The target is the putative C-P lyase subunit protein HtxG from Stutzerimonas stutzeri.

Target sequence: MMNETGMAAAPAEAAWRIWQAPRQQTAFRQLMTAFSYPGRVVPLADGAESALLLVLTTLVDSACALADPLHALSSDDLRRLGVRSASVEAAEFVLADGNRLLEATPRLGSLENPEQGATVVMRVSRFGEGPHLRLTGPGIQHEQVLQVSGIDPGWWKQRSEWNAHFPLGVDLILVSGHEVAVLPRTTHINLKGAH

Starting nanobody sequence: QVQLQESGGGLVQAGGSLRLSCTTSGFIRRILPTSWFRQAPGEEREFVGEIYEAFNFIRYADSVKGRFTISRDNAKNTFYLQMNSLKTEDTAVYYCARRFGLDLDPGPSDFGPWGQGTQVTVSS

Computed backbone of the complex, before any changes:
């Protein structure tokens, strides 16, 4: 984060901006781009900002319920978000870590209301390292390759099961450092077997 | 179950104004947009504009920008399309619809439910 003199803003001031509407409006446009181009790694946050928190401050509001089964958020952050806490099965947003499979099924929506399917926000280790995922589907001309580490391979089986009956399913937002990548339920992941 | 009902269509002279309403029922995620489309006879449905209530982020098709305004009445499940400086090419059935994804270029099944539509006829 830079001010008029080219100097970085003070860490406390930069971190506070993610709680303000102008910053969230910019992040919302970046997230719409990430949803539209699945698997593209998009810089979202910078400086002292947390990309995980910026995703949440941008997409979650007081009408939403959030599941945080691994207790990733502080009580202060939960209070500032204004979100109700809920179980994985009931929440619109589910926080996850790629190294831990979910023990419950998130909301998948219904044929009448597929928009009620959950958004899973998953912390991963790094983009540009680890296995290559080969992606096809809407927003991808031929094939998009996403390289990412820190995801238990069982996640892809779970996701496949959740998204098996389109339009039911979940959308997945991967977060690492200041970057995000999105895997909407419409994106097909070609899982290359190592054998 | 989300249901949509459009109203407010009618006959209007070119240069006139008309306000359409879209009343929704059922639970709606606030980050998902409500969109207006229109369809002239023999044409495909054409995007008119949409509103993301959460951030009051509104976008319009180029053909209506500056003439049409989308808004929501506070505390109501009602969205409006204010149409000013109407032209004969604005004649169409107008629909509201809900998108269920955030992407900018959703597939055909990403819209629903749709309303029944309301006819707008602009005479010269």
């Amino acid at each position: 984060m830079m001010n008029e003199t080219g100097m970085a803003a003070a860490p406390a001031e930069a971190a506070w901006r993610i709680w303000q509407a102008p910053r969230q409006q910019t992040a919302f446009r970046q997230l719409m781009t990430a949803f539209s181009y699945p698997g593209r790694v998009v810089p979202l946050a910078d400086g002292a900002e947390s990309a995980l928190l910026l995703v949440l401050t941008t997409l979650v509001d007081s009408a939403c319920a959030l599941a945080d089964p691994l207790h990733a958020l502080s009580s202060d952050d939960l209070r500032r978000l204004g979100v109700r806490s809920a179980s994985v099965e009931a929440a619109e947003f589910v926080l996850a870590d790629g190294n831990r499979l979910l023990e419950a099924t998130p909301r998948l929506g219904s044929l009448e209301n597929p928009e009620q399917g959950a958004t899973v926000v998953m912390r991963v280790s790094r983009f540009g390292e680890g296995p290559h995922l080969r992606l096809t589907g809407p927003g991808i001309q031929h094939e998009q390759v996403l390289q990412v580490s820190g995801i238990d391979p069982g996640w892809w089986k779970q996701r496949s099961e959740w998204n098996a009956h389109f339009p039911l399913g979940v959308d997945l937002i991967l977060v690492s450092g200041h970057e995000v990548a999105v895997l909407p339920r419409t994106t097909h992941i070609n899982l290359k077997g190592a054998h | 179950q989300v249901q949509l009902q459009e109203s407010g269509g009618g006959l209007v002279q070119a240069g006139g104004s008309l306000r359409l309403s879209c009343t929704t029922s059922g639970f709606i995620r606030r980050i998902l947009p409500t969109s207006w489309f229109r369809q002239a006879p023999g044409e495909e449905r054409e995007f008119v504009g949409e509103i993301y209530e959460a951030f009051n982020f509104i976008r319009y098709a180029d053909s209506v920008k500056g003439r049409f305004t989308i808004s929501r009445d506070n505390a109501k499940n009602t969205f409006y399309l204010q149409m000013n400086s109407l032209k004969t090419e604005d004649t169409a059935v107008y629909y509201c619809a809900r998108r269920f994804g955030l992407d900018l270029d959703p597939g055909p099944s990403d819209f629903g439910p749709w309303g029944q539509g309301t006819q707008v006829t602009v005479s010269s």

All structures and binding effects described here are computed predictions, not laboratory measurements.

Q: The first candidate makes F100Y/D103W/D105Y in CDR3 of the starting binder, which has no reliably modelled position on the target. What consequence does this have for binding?

A: Predicted binding strengthens, making this the current lead. Y100 meets target P114, W103 covers target F166, D171, P184, R185 and T186, and Y105 lies against target P138 and G139. Trading aspartates for aromatics probably supplies surface that is easier to bury, though no mutation is isolated.

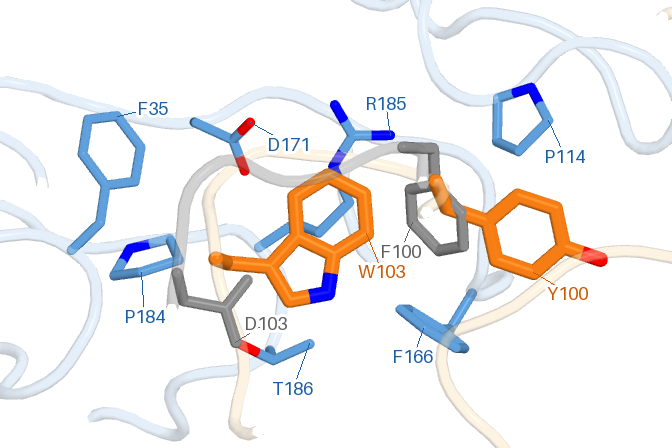
D103W and F100Y appear near target P114, F166 and R185, with old side chains gray, new ones orange and target residues blue. Throughout, dashed lines are the polar contacts of just the one model drawn; some don't hold up in repeat predictions, and the text doesn't count them.

Q: Binder Y100 rests on target P114. What does Y100F do to affinity?

A: Predicted affinity holds steady, and the lead stays. F100 touches target P114, E115, F166, P167 and R185. The hydroxyl seems dispensable, and the wider contact brings no clear benefit.

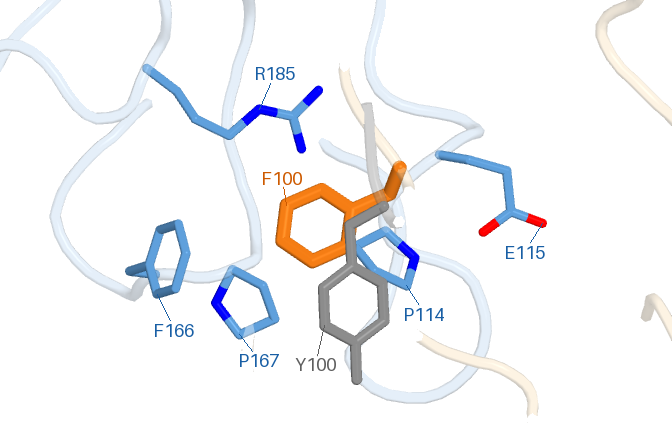
Y100F is shown with target P114, E115, F166, P167 and R185.

Q: Binder L32 in CDR1 touches target E115, and F57 in CDR2 touches target M32. Imagine the lead with L32H/F57A. How would its affinity compare?

A: Predicted affinity is lower, so both are dropped. H32 still meets target E115 and A57 meets target F28, but the binder shifts and W103 loses target D171, P184 and R185. That shift may explain the loss, and either mutation could cause it.

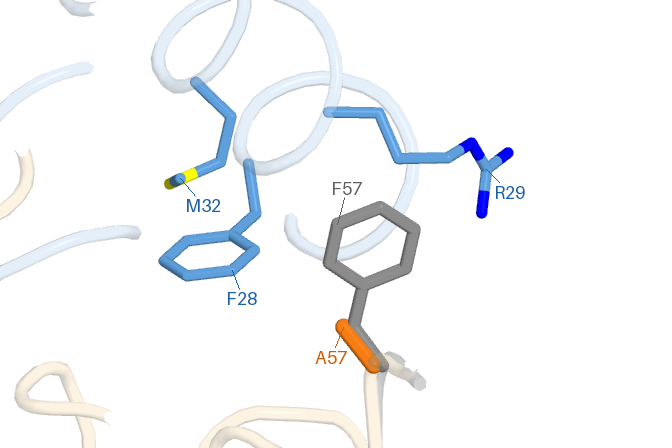
F57A is shown beside target F28, R29 and M32.

Q: Binder Y100 sits on target P114, while L104 only grazes target S36. What verdict describes the predicted effect of Y100F/L104M?

A: Improvement. It is large, and this becomes the lead. F100 again spreads over the patch around target P114 and F166, while M104 packs against target M32 and hydrogen-bonds through its backbone to target S36. Since Y100F alone changes little, flexible methionine probably makes the difference by reaching the target helix.

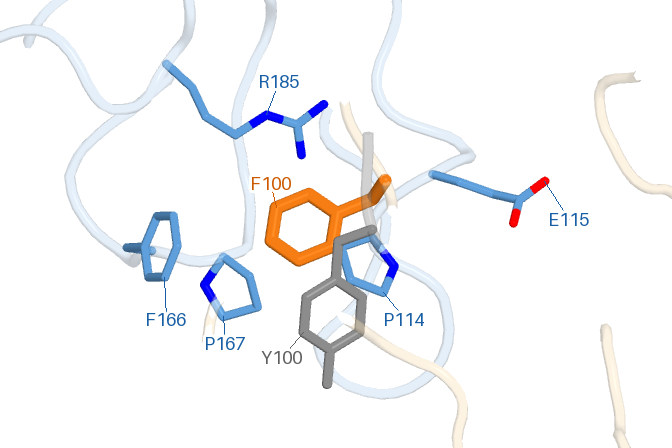
Y100F appears among target P114, F166 and R185.

Q: Binder W103 now lies against target F35, S36 and P184. What consequence does W103S have for binding?

A: Modelled binding weakens, so W103 stays. Serine only skims target F35 and S36, and is probably too small to fill the space tryptophan occupies.

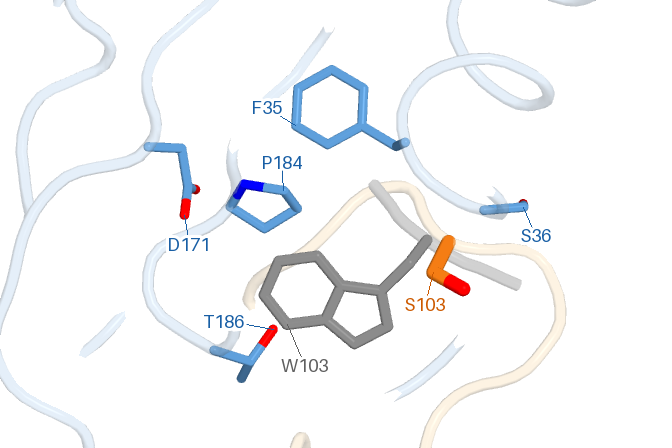
W103S is shown with target F35, S36 and P184.

Q: Binder I31 contacts target F28 and L59, while D110 hardly reaches target F166 and T186. What does I31G/D110F do to affinity?

A: It raises predicted affinity slightly, and both mutations carry forward. F110 settles against target P138, F166 and T186, whereas G31 only brushes target F28. A hydrophobic gain in CDR3 may outweigh lost packing in CDR1.

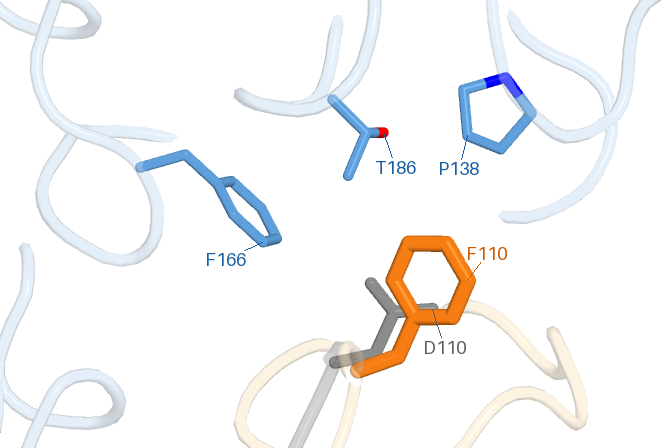
D110F is shown beside target P138, F166 and T186.

Q: Binder F57 touches target R29 and M32. Binder Y105 hydrogen-bonds to the target backbone at F35, S36 and P138, with its ring packed alongside. How would a version with F57W/Y105T compare?

A: Its predicted affinity is far lower, and the lead stands. W57 contacts target F28 and M32, while T105 scarcely reaches target S36. Losing tyrosine's hydrogen bonds is a likely cause, although W57 may contribute.

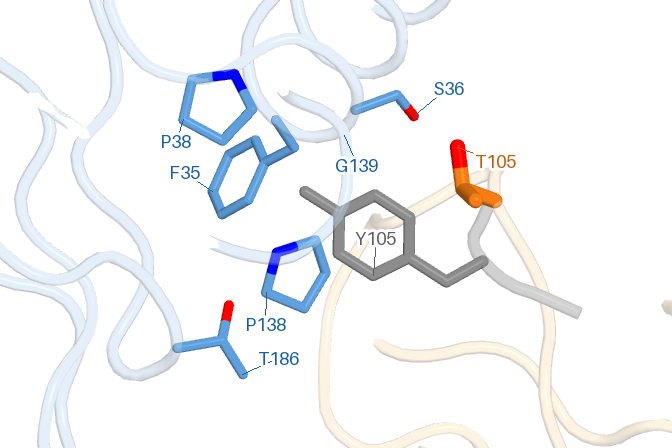
Y105T is shown with target F35, S36 and P138.

Q: Binder G31 has little contact with target F28. What is the predicted effect of G31L?

A: Improvement. This candidate takes the lead. Binder L31 packs against target F28 and L59, probably covering hydrophobic surface that glycine leaves open. Binder R98 also gains a salt bridge to target E115.

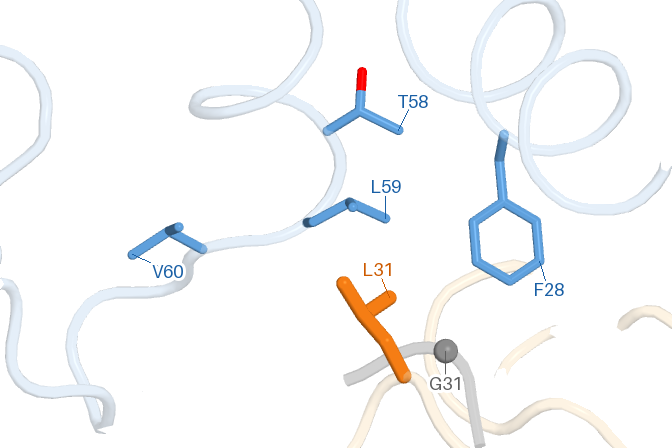
G31L appears beside target F28 and L59.

Q: Binder F110 contacts target P138, F166 and T186. What consequence does F110L have for binding?

A: Computed binding weakens, so F110 remains. Leucine keeps only target F166, suggesting that spanning this patch takes a broad ring as well as hydrophobicity.

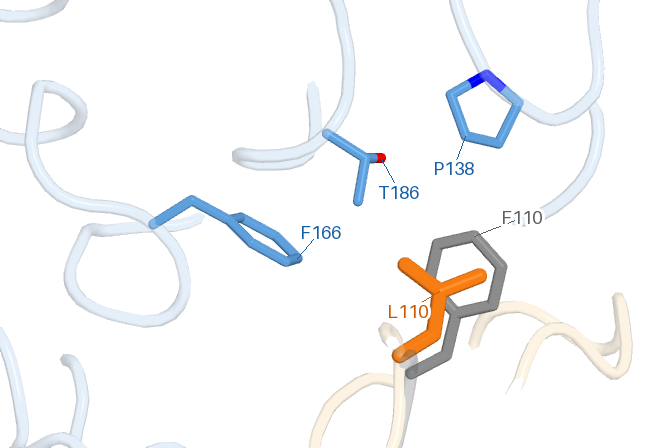
F110L is shown with target P138, F166 and T186.

Q: Binder S109 just brushes target F166. What does S109M do to affinity?

A: Nothing meaningful is predicted, and the lead keeps serine. M109 does pack against target F166, but binder F27 and R29 lose contacts elsewhere, perhaps cancelling any gain.

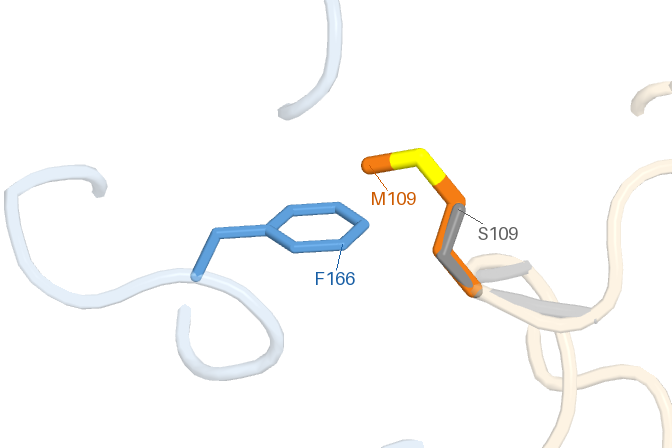
S109M appears next to target F166.

Q: Binder Y105 bonds to the target backbone, and F110 covers target P138, F166 and T186. Imagine the lead with Y105D/F110Y. How would its affinity compare?

A: Expected affinity is far lower, and neither is kept. Y110 retains the same partners, but D105 makes only glancing contact with target P138. The short, charged aspartate is the likelier cause, as it replaces neither the ring's packing nor its hydrogen bonds.

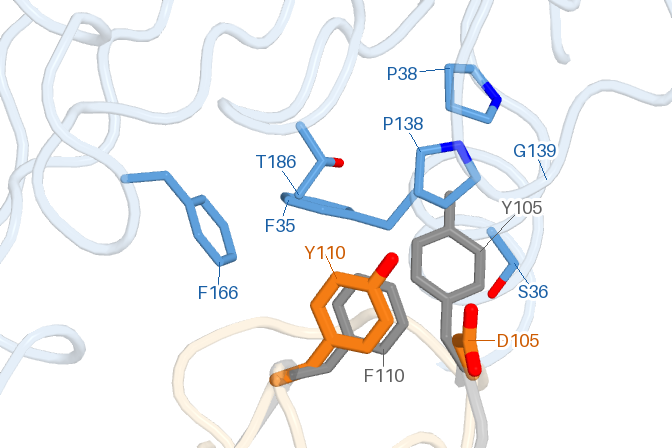
Y105D and F110Y are shown with target S36, P138, F166 and T186.

Q: Binder L31 touches target F28 and L59, Y52 touches target F28 and M32, and F57 touches target R29 and M32. What verdict describes the predicted effect of L31D/Y52F/F57S?

A: None. The lead is unchanged. D31 keeps target L59, F52 keeps both partners, and S57 has no stable contact. Position 57 and the hydroxyl at 52 appear dispensable here, but the contacts do not readily explain why a charge at 31 is tolerated.

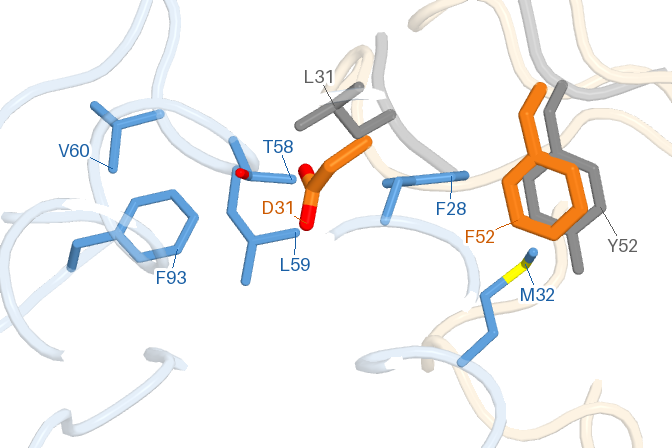
L31D and Y52F appear with target F28, M32 and L59.

Q: Binder Y52 rests on target F28 and M32, Y105 bonds to the target backbone, and G112 grazes target P114. What consequence does Y52F/Y105A/G112A have for binding?

A: Predicted binding becomes much weaker, and the candidate is set aside. F52 keeps its partners and A112 packs against target P114, but A105 hardly reaches target P138. The missing tyrosine at 105 is again the main suspect.

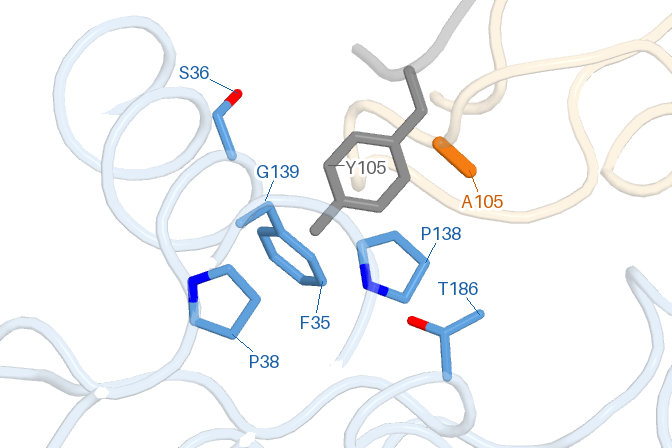
Y105A is shown beside target F35, S36 and P138.

Q: Binder F57 contacts target R29 and M32, while M104 touches target M32 and bonds through its backbone to target S36. What does F57D/M104H do to affinity?

A: Modelled affinity is about the same, so the lead stays. D57 disengages, while H104 keeps the backbone bond and adds packing and hydrogen bonding with target S36. These may compensate for lost contact with target M32.

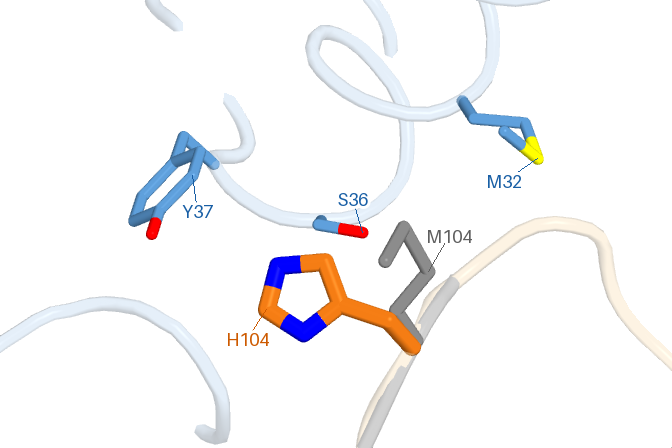
M104H appears with target M32, S36 and Y37.

Q: Besides bonding to the target backbone, binder Y105 packs against target S36, P138 and G139. How would a version differing only by Y105G compare?

A: Predicted affinity is far lower, so Y105 stays. Glycine merely skims target P138, and the binder shifts. This isolates position 105 and suggests that tyrosine anchors the loop.

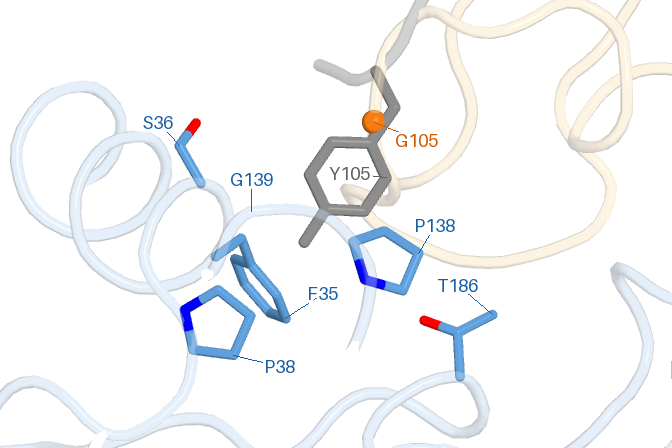
Y105G is shown with target F35, S36, P138 and G139.

Q: Binder F55 touches target Q24, Q25 and F28, F100 covers the patch around target P114 and F166, and P113 grazes target E112 and N113. What is predicted for F55W/F100I/P113N?

A: Decline. The lead holds. W55 keeps its partners and binder N113 hydrogen-bonds to target N113 and E115, but I100 retains only target P114 and R185. Losing the flat ring may cost more than the new bonds return, though the mutations are not separated.

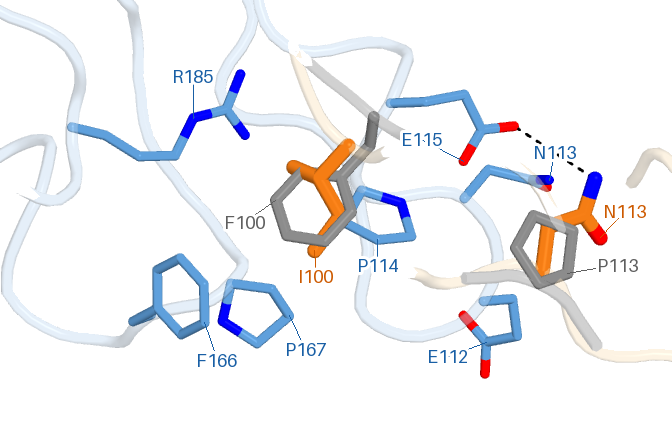
F100I and P113N appear with target N113, P114, E115 and F166.

Q: Binder F57 meets target R29 and M32, W103 meets target F35, P184, R185 and T186, and Y105 bonds to the target backbone. What consequence does F57L/W103S/Y105G have for binding?

A: Predicted binding weakens, and none is kept. In a shifted pose, L57 touches target F28 and M32, S103 hydrogen-bonds to target T186, and G105 has no lasting contact. Losing both CDR3 aromatics probably hurts, but the contacts do not explain why the drop is milder than with Y105G alone.

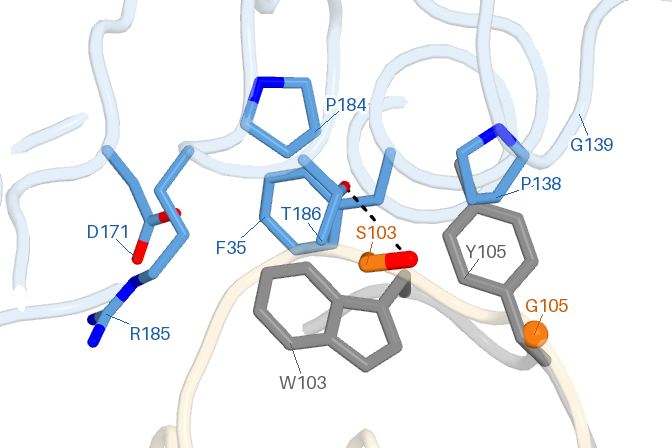
W103S and Y105G are shown with target F35, P138, P184 and T186.

Q: Binder R98 forms a salt bridge with target E115, L102 contacts target F28, F35 and L59, and G112 brushes target P114. What does R98A/L102M/G112A do to affinity?

A: It lowers predicted affinity sharply, leaving the lead in place. A98 loses the bridge, M102 adds target L31 and M32, and A112 remains marginal. Lost charge pairing or crowding by methionine could be responsible, but neither is tested alone.

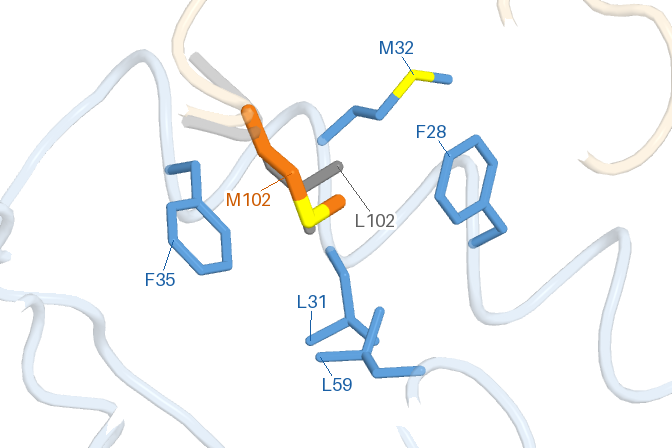
L102M appears among target F28, L31, M32, F35 and L59.

The best design overall is the eighth candidate, which differs from the start by I31L/D103W/L104M/D105Y/D110F. It has a confidently modelled interface and is predicted to bind far better than the start.

Final sequence: QVQLQESGGGLVQAGGSLRLSCTTSGFIRRLLPTSWFRQAPGEEREFVGEIYEAFNFIRYADSVKGRFTISRDNAKNTFYLQMNSLKTEDTAVYYCARRFGLWMYPGPSFFGPWGQGTQVTVSS

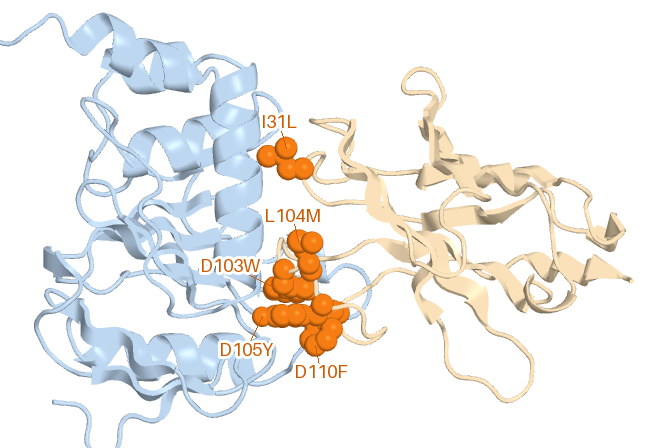
The final complex shows the target in pale blue and the binder in pale orange, with side chains that differ from the start as orange spheres.

The predictions favor an aromatic CDR3. Above all, they favor tyrosine at binder position 105, bonding to the target backbone at F35, S36 and P138. Single mutations also support tryptophan at 103 against target F35 and P184, phenylalanine at 110 across target P138, F166 and T186, and leucine over glycine at 31 in CDR1.

Combined mutations suggest methionine at binder position 104, with histidine a possible alternative, along with an aromatic ring at 100 and keeping R98 and L102. Positions 57 and 109 appear more forgiving. The predictions argue against shrinking binder residues 103, 105 or 110, and against assuming that an added contact means tighter binding.